Nanobody mutations against 4a-hydroxytetrahydrobiopterin dehydratase

The starting design was a 117-residue nanobody that sat against a short helix and the neighboring strands and loops of 4a-hydroxytetrahydrobiopterin dehydratase from Aquificaceae. All structures and binding outcomes described here were computed by prediction, not measured.

Target sequence: MSAEGKPKVYTPEELKSILSELPEWKLQDGYLTREIRLKNFTQVMMLLNAIAYLAEAYWHHPDVCLGFKHMVIKLKTHELDAITERDCILAKEIERLISLYQSRQ

Starting nanobody sequence: QVQLAESGGGLVQPGGSLRLSCSASGGYDSIIIMGWYRQAPGKQRELVASIIMFKRAVTNYADSVKGRFTISRDNVEKRVYLEMNNLKPEDTAVYYCNAFQIGAEYWGQGTQVTVSS

In silico complex, binder last:
Amino acid sequence: MSAEGKPKVYTPEELKSILSELPEWKLQDGYLTREIRLKNFTQVMMLLNAIAYLAEAYWHHPDVCLGFKHMVIKLKTHELDAITERDCILAKEIERLISLYQSRQ
Amino acid sequence: QVQLAESGGGLVQPGGSLRLSCSASGGYDSIIIMGWYRQAPGKQRELVASIIMFKRAVTNYADSVKGRFTISRDNVEKRVYLEMNNLKPEDTAVYYCNAFQIGAEYWGQGTQVTVSS
């Protein structure tokens, strides 16, 4: 078993601590989920591209659903059917993008 | 709003067993972690056992109860249990059910467990 590619599965207390830093996210159908409304479609597409960059850089990819002014971001580590360190790290980076992006607009 | 109700506490002799039950209403499916905590008089509340509510459950236990206590769940009945075996006087405390969802934490009213001869 290769430990270098395997993400950390949290203990209950560790997961609680990490998720307490992500109050805008929730668990839906086993996914760590973020729903966001945006000003216009340009913002939707620009945020999607920024998320795509992060996903490639961290080599961890969310499922993303798009609407005209709406985005739903879903994260899970599929091979473990769990929320892992990879999901939470990426969620934190995405939340940083959302916060910065909305404050400029 | 999640509401938690504990049951199953009582008086037992050392070496005895009890099963605590915690029912969750008003949001069971959104709960990420459930757990049991206990508080003896004059002491801080401490974790006893916890369980991540994913499809494949991950559990954790305080060292003092490992091998004696078992946390489990029933997703159909929307309950979490604490099976307590080989009880000792130091297990005497009020036991609280706890539920965590992102942005909120909920507690039950507590149920007294007394281990005394």

Numbering runs sequentially along each chain, without an antibody scheme. In CDR1, the nanobody's Ile32 lay against target Leu19 and Leu27, and its Ile33 against Pro12, Leu15 and Lys16. From CDR2, Ile52 covered target Pro12 and Leu15, while Phe54 reached Leu15, Leu27, Ala82 and Ile83. The nanobody's Ser50 and framework Asn60 each touched target Pro12 and hydrogen-bonded to Glu13, which also met framework Leu47. CDR3 supplied Phe100, Ile102 and Glu105, around target Lys16, Leu19 and the stretch from Pro23 to Lys26.

Every mutation was in the nanobody. Each design was made from the incumbent, the best design up to that point, and compared with it.

The first design carried F100L in CDR3, where the phenylalanine had rested on target Lys16 and Leu19. It scored far below the incumbent, and no reliable binding arrangement was predicted. Leucine keeps the hydrophobic character but lacks a flat ring, so it may have covered too little of these two side chains.

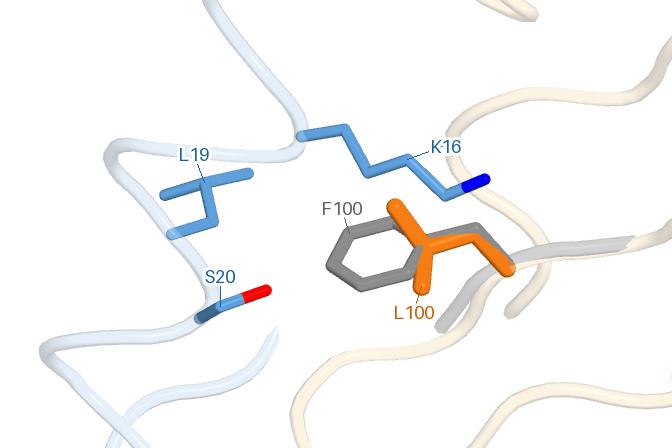
F100L laid onto the earlier pose near Lys16, Leu19 and Ser20, with the old side chain in gray, the new one in orange and target residues in blue. Only one of the repeated predictions is pictured each time, with dashes for its possible hydrogen bonds; the text counts only contacts that most of the models share.

N98Q lengthened a CDR3 asparagine that only grazed target Lys16. The result was a large predicted loss, with no dependable placement of the nanobody. So faint a contact did not explain the size of the effect, though the asparagine may have helped shape the loop.

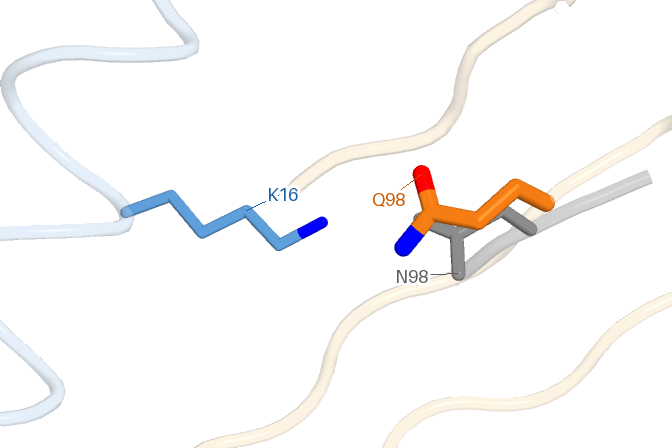
N98Q beside target Lys16.

S50Y replaced the CDR2 serine that touched target Pro12 and hydrogen-bonded to Glu13. This design fell far below the incumbent, and its position on the target was uncertain. Tyrosine also has a hydroxyl, but carries it at the far end of a bulky ring that probably did not fit so near the helix.

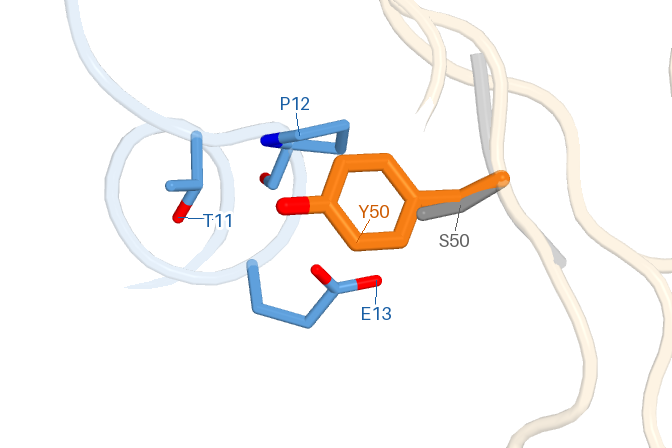
S50Y laid onto the earlier pose near target Thr11, Pro12 and Glu13.

F100Y added a hydroxyl to the ring lying on target Lys16 and Leu19. A large predicted loss followed, and no trustworthy complex emerged. Being aromatic was evidently not sufficient here. One possibility was that the hydroxyl ended up buried without a hydrogen-bonding partner.

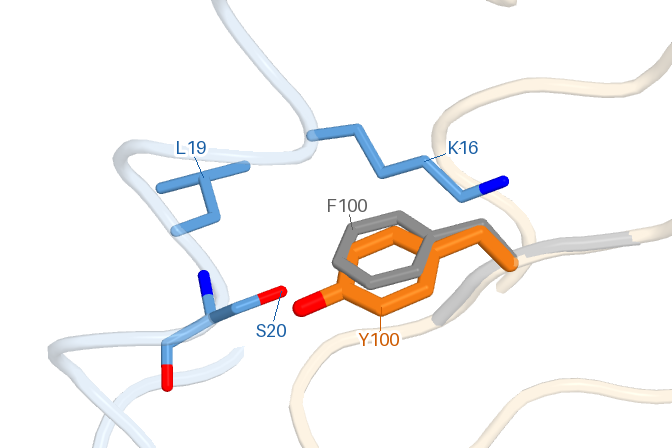
F100Y laid onto the earlier pose near target Lys16, Leu19 and Ser20.

I52G and K55R came together in CDR2. Ile52 had covered target Pro12 and Leu15, while Lys55 only brushed Asp81. The pair scored far below the incumbent and gave no convincing pose. One mutation removed a hydrophobic side chain and the other enlarged a positive one, and their effects could not be separated.

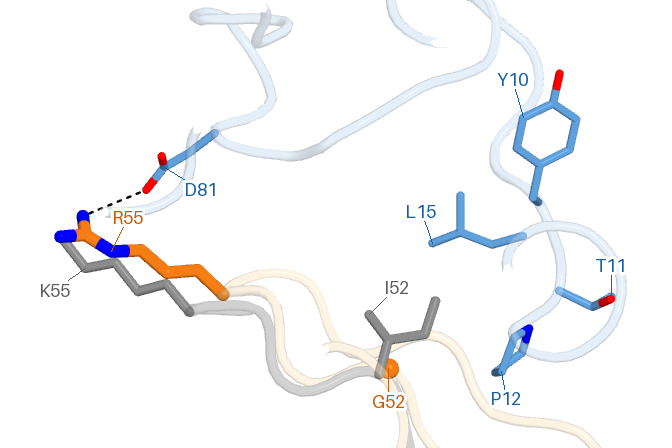
I52G and K55R with target Pro12, Leu15 and Asp81.

Another CDR2 design combined S50T, at the serine next to target Pro12 and Glu13, with F54M, at the ring touching Leu15, Leu27, Ala82 and Ile83. Predicted binding dropped sharply, and the nanobody could not be placed with confidence. Threonine's extra methyl may have crowded the helix, or flexible methionine may have filled the hydrophobic patch less well than a ring.

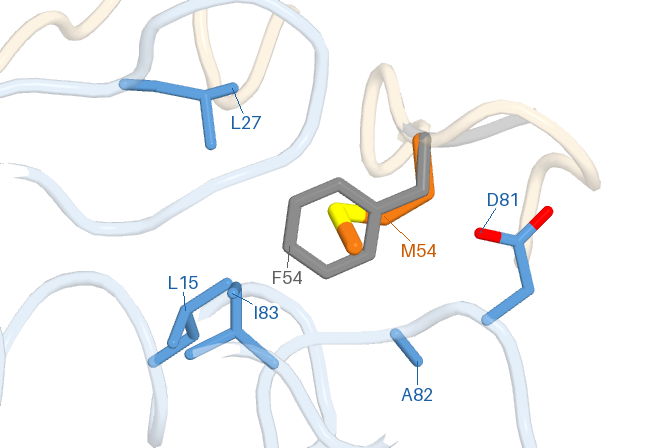
F54M laid onto the earlier pose among target Leu15, Leu27, Ala82 and Ile83.

F100W put a larger ring system in place of the phenylalanine on target Lys16 and Leu19. It brought a predicted gain and became the incumbent. Trp100 kept both partners. Elsewhere, the nanobody's Lys55 settled against target Asp81, and its Ile102 lost contact with Lys26. The broad indole probably covered the leucine and the hydrocarbon stem of the lysine more fully, without the projecting hydroxyl of tyrosine.

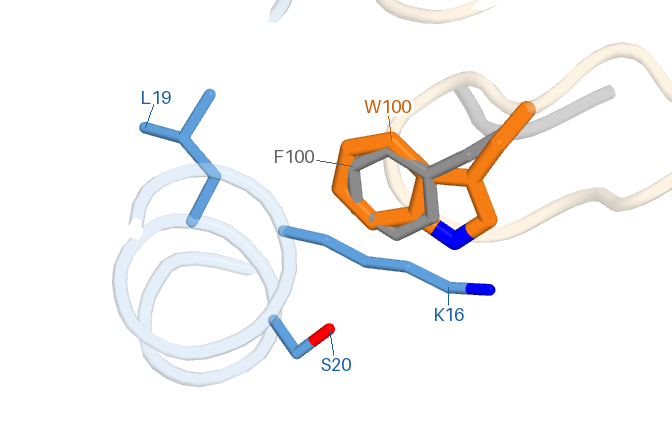
F100W with target Lys16, Leu19 and Ser20.

With Trp100 in place, I33L changed the CDR1 isoleucine that now lay on target Pro12 and Lys16. The design scored below the incumbent. Leu33 touched the same residues, so the contacts did not account for the loss. Isoleucine branches closer to the backbone, which may have suited the local shape better.

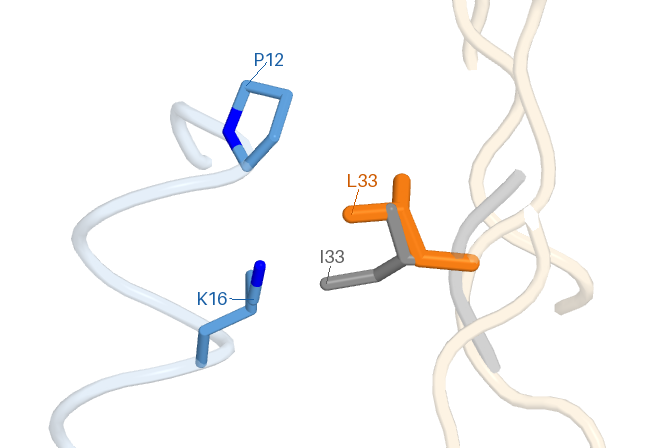
I33L with target Pro12 and Lys16.

E105T replaced the CDR3 glutamate that formed a salt bridge with target Lys16. The predicted loss was large, and no credible pose remained. Short, neutral threonine cannot supply that charge pairing. This suggested that the lysine needed a partner for its charged tip as well as cover for its stem.

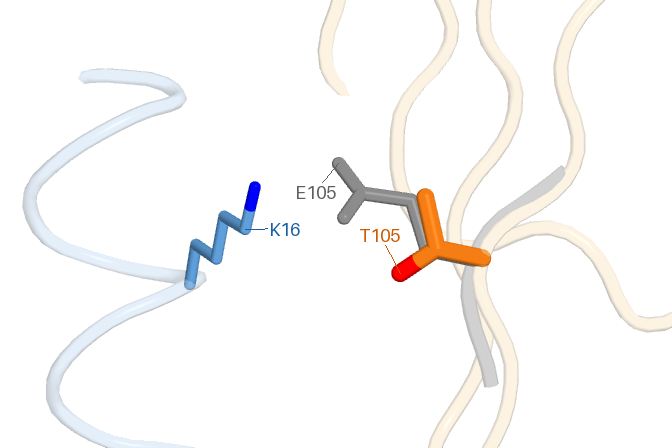
E105T laid onto the earlier pose beside target Lys16.

I52G was then tried alone, removing the side chain that covered target Pro12 and Leu15. It scored about level with the incumbent, which was retained. Gly52 hardly reached Pro12, and the nanobody's Asn60 also lost its packing against that proline. The isoleucine therefore seemed dispensable in this setting. That did not pin the earlier paired loss on K55R, because that design had also lacked Trp100.

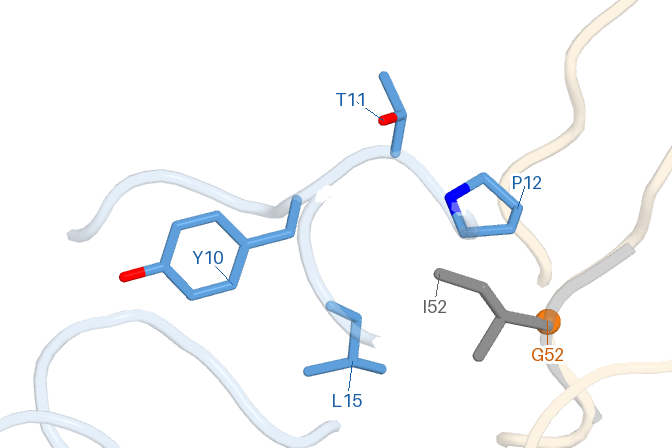
I52G with target Tyr10, Thr11, Pro12 and Leu15.

F54Y was paired with I102L. Phe54 had sat among target Leu15, Leu27, Ala82 and Ile83, and Ile102 against Leu19, Pro23 and Trp25. Together they produced a predicted loss. Tyr54 kept Ala82 and Ile83 and hydrogen-bonded to the Ile83 backbone, but left both leucines. Leu102 kept Leu19 and traded Pro23 and Trp25 for Lys26. The nanobody's Ile52 picked up target Thr11, while its Lys55 came off Asp81. The new hydrogen bond apparently did not repay the lost hydrophobic packing, although neither mutation was isolated.

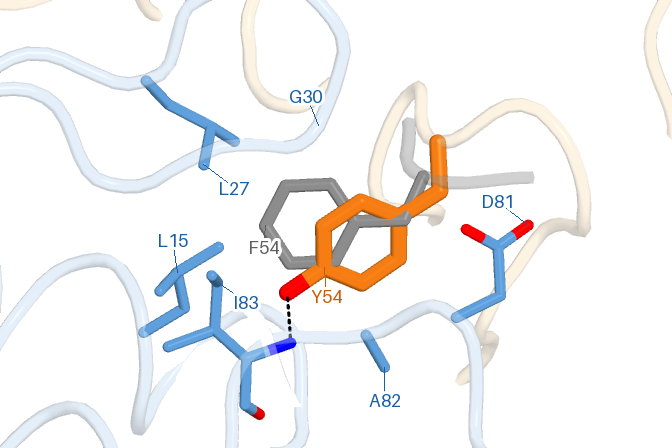
F54Y with target Leu15, Leu27, Ala82 and Ile83.

V58A shortened a CDR2 valine that skimmed target Val9 through Pro12, and alongside it W100Y replaced the tryptophan on Lys16 and Leu19. This design scored far below the incumbent, with no reliable arrangement of the two chains. The result agreed with the earlier loss for tyrosine at position 100, but left the effect of V58A unknown.

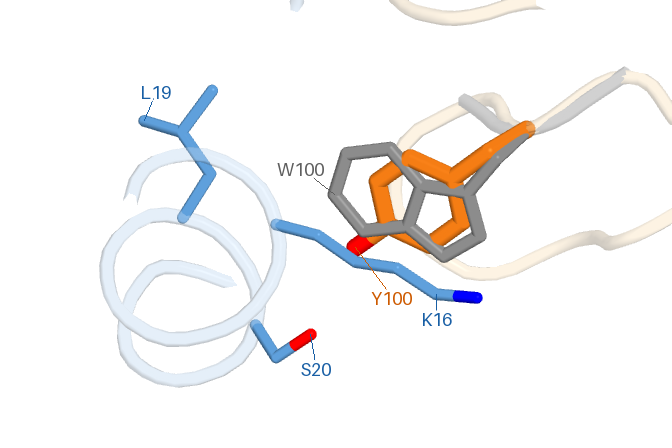
W100Y laid onto the earlier pose near target Lys16, Leu19 and Ser20.

I33L returned together with W100F, altering the isoleucine on target Pro12 and Lys16 and the tryptophan on Lys16 and Leu19. A large predicted loss resulted, and the pose became uncertain. Leu33 and Phe100 had each fared worse than the incumbent's residue in separate comparisons. Both positions bordered Lys16, so their costs may have compounded.

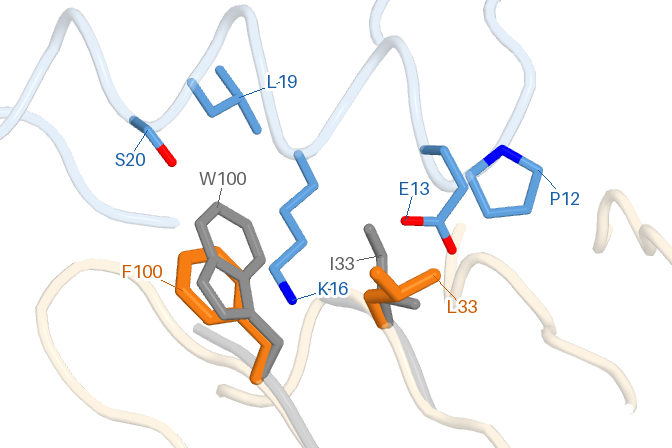
I33L and W100F laid onto the earlier pose near target Pro12, Lys16 and Leu19.

I102W enlarged the CDR3 isoleucine that rested on target Leu19, Pro23 and Trp25. It landed far below the incumbent and yielded no dependable complex. The indole was probably too bulky for this spot, even though the same side chain had helped two positions earlier in the loop.

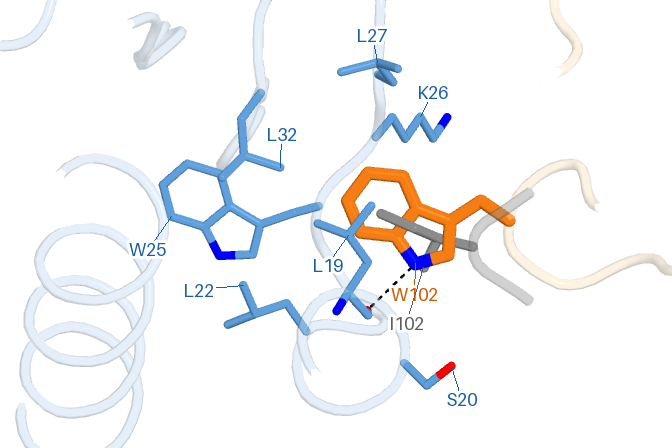
I102W with target Leu19, Leu22, Trp25, Lys26 and Leu27.

S50R introduced a long, positive side chain at the serine, which in this incumbent lay against target Pro12. The prediction showed a large loss and no settled pose. Although target Glu13 offered an opposite charge nearby, arginine, like tyrosine, probably needed more room than the position allowed.

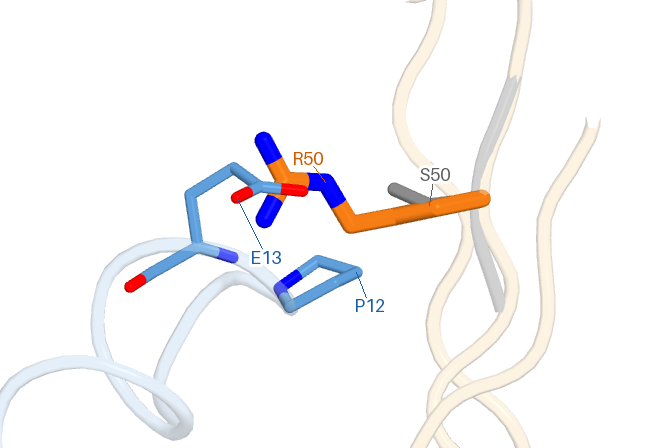
S50R laid onto the earlier pose near target Pro12 and Glu13.

I51R and R56Y changed two CDR2 residues at the fringe of the interface. Ile51 had only grazed target Pro12, and Arg56 had only grazed Leu80 and Asp81. The design scored above the incumbent and replaced it. Arg51 remained marginal, whereas Tyr56 lay against target Val9. The nanobody's Ile32 gained Leu15 and its Ile52 gained Thr11, while Lys55 lost its packing on Asp81. A ring covering the valine was a plausible source of the gain, but the credit belonged to the pair, since neither was tried alone.

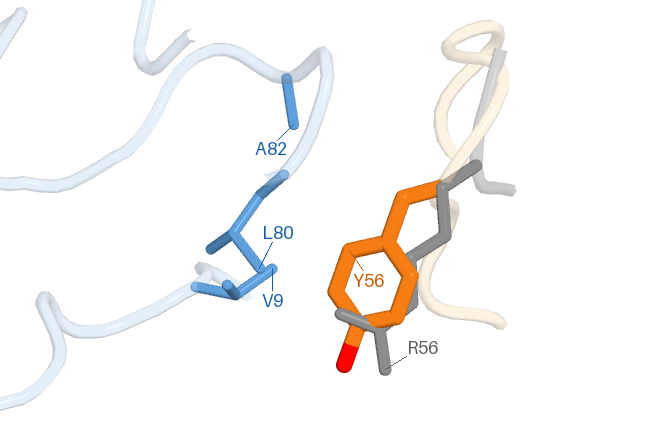
R56Y with target Val9, Leu80 and Ala82.

I52T placed a smaller, polar residue where the isoleucine now touched target Thr11, Pro12 and Leu15. This gave a predicted gain and a new incumbent. Thr52 kept only Pro12, and the nanobody's Lys55 again rested on target Asp81. As the glycine design had suggested, bulk was not essential here. Threonine may have preserved useful contact with the proline while letting the loop settle toward Asp81.

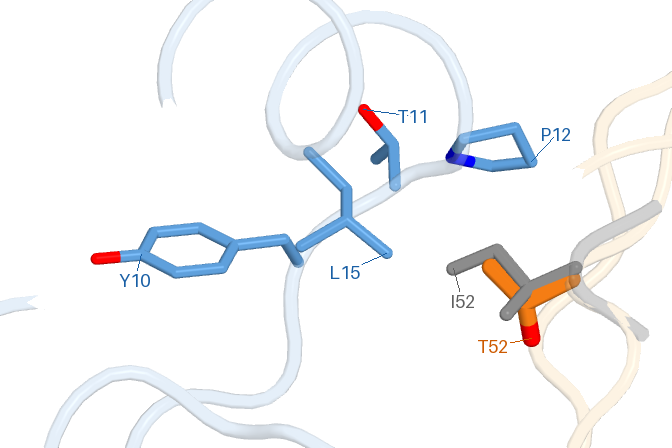
I52T with target Tyr10, Thr11, Pro12 and Leu15.

That design was the best overall. It carried I51R, I52T, R56Y and F100W, scored far above the start and had a confidently predicted interface.

Final nanobody sequence: QVQLAESGGGLVQPGGSLRLSCSASGGYDSIIIMGWYRQAPGKQRELVASRTMFKYAVTNYADSVKGRFTISRDNVEKRVYLEMNNLKPEDTAVYYCNAWQIGAEYWGQGTQVTVSS

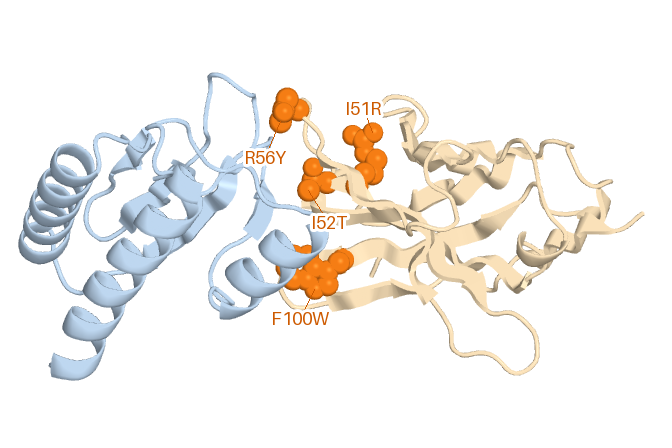
The final complex, with the target in pale blue, the nanobody in pale orange and side chains that differ from the start as orange spheres.

The predictions favored hydrophobic cover across this face of the target, with the shape matched to each position. Tryptophan was best at nanobody position 100, where it finally lay on target Lys16, Leu19 and Ser20, and Glu105 paired with the lysine's charge. Isoleucines at 32, 33 and 102 covered much of the helix and reached target Trp25 and Leu27. Phe54 occupied the patch formed by target Leu15, Leu27, Ala82 and Ile83.

Near target Pro12 and Glu13, the predictions favored small polar residues: Ser50 and Asn60 hydrogen-bonded to the glutamate, and Thr52 touched the proline. At the edge, Tyr56, introduced with Arg51, covered target Val9 and Leu80, and Val58 met Val9 and Pro12. The nanobody's Lys55 formed a backbone-to-backbone hydrogen bond with target Asp81.

The predictions argued against tyrosine or arginine at 50, tryptophan at 102, leucine or tyrosine at 100, and removing the charge at 105. Even the conservative mutations I33L and N98Q were predicted losses. Methionine and tyrosine at 54 appeared only in losing pairs, so the case against them was less certain.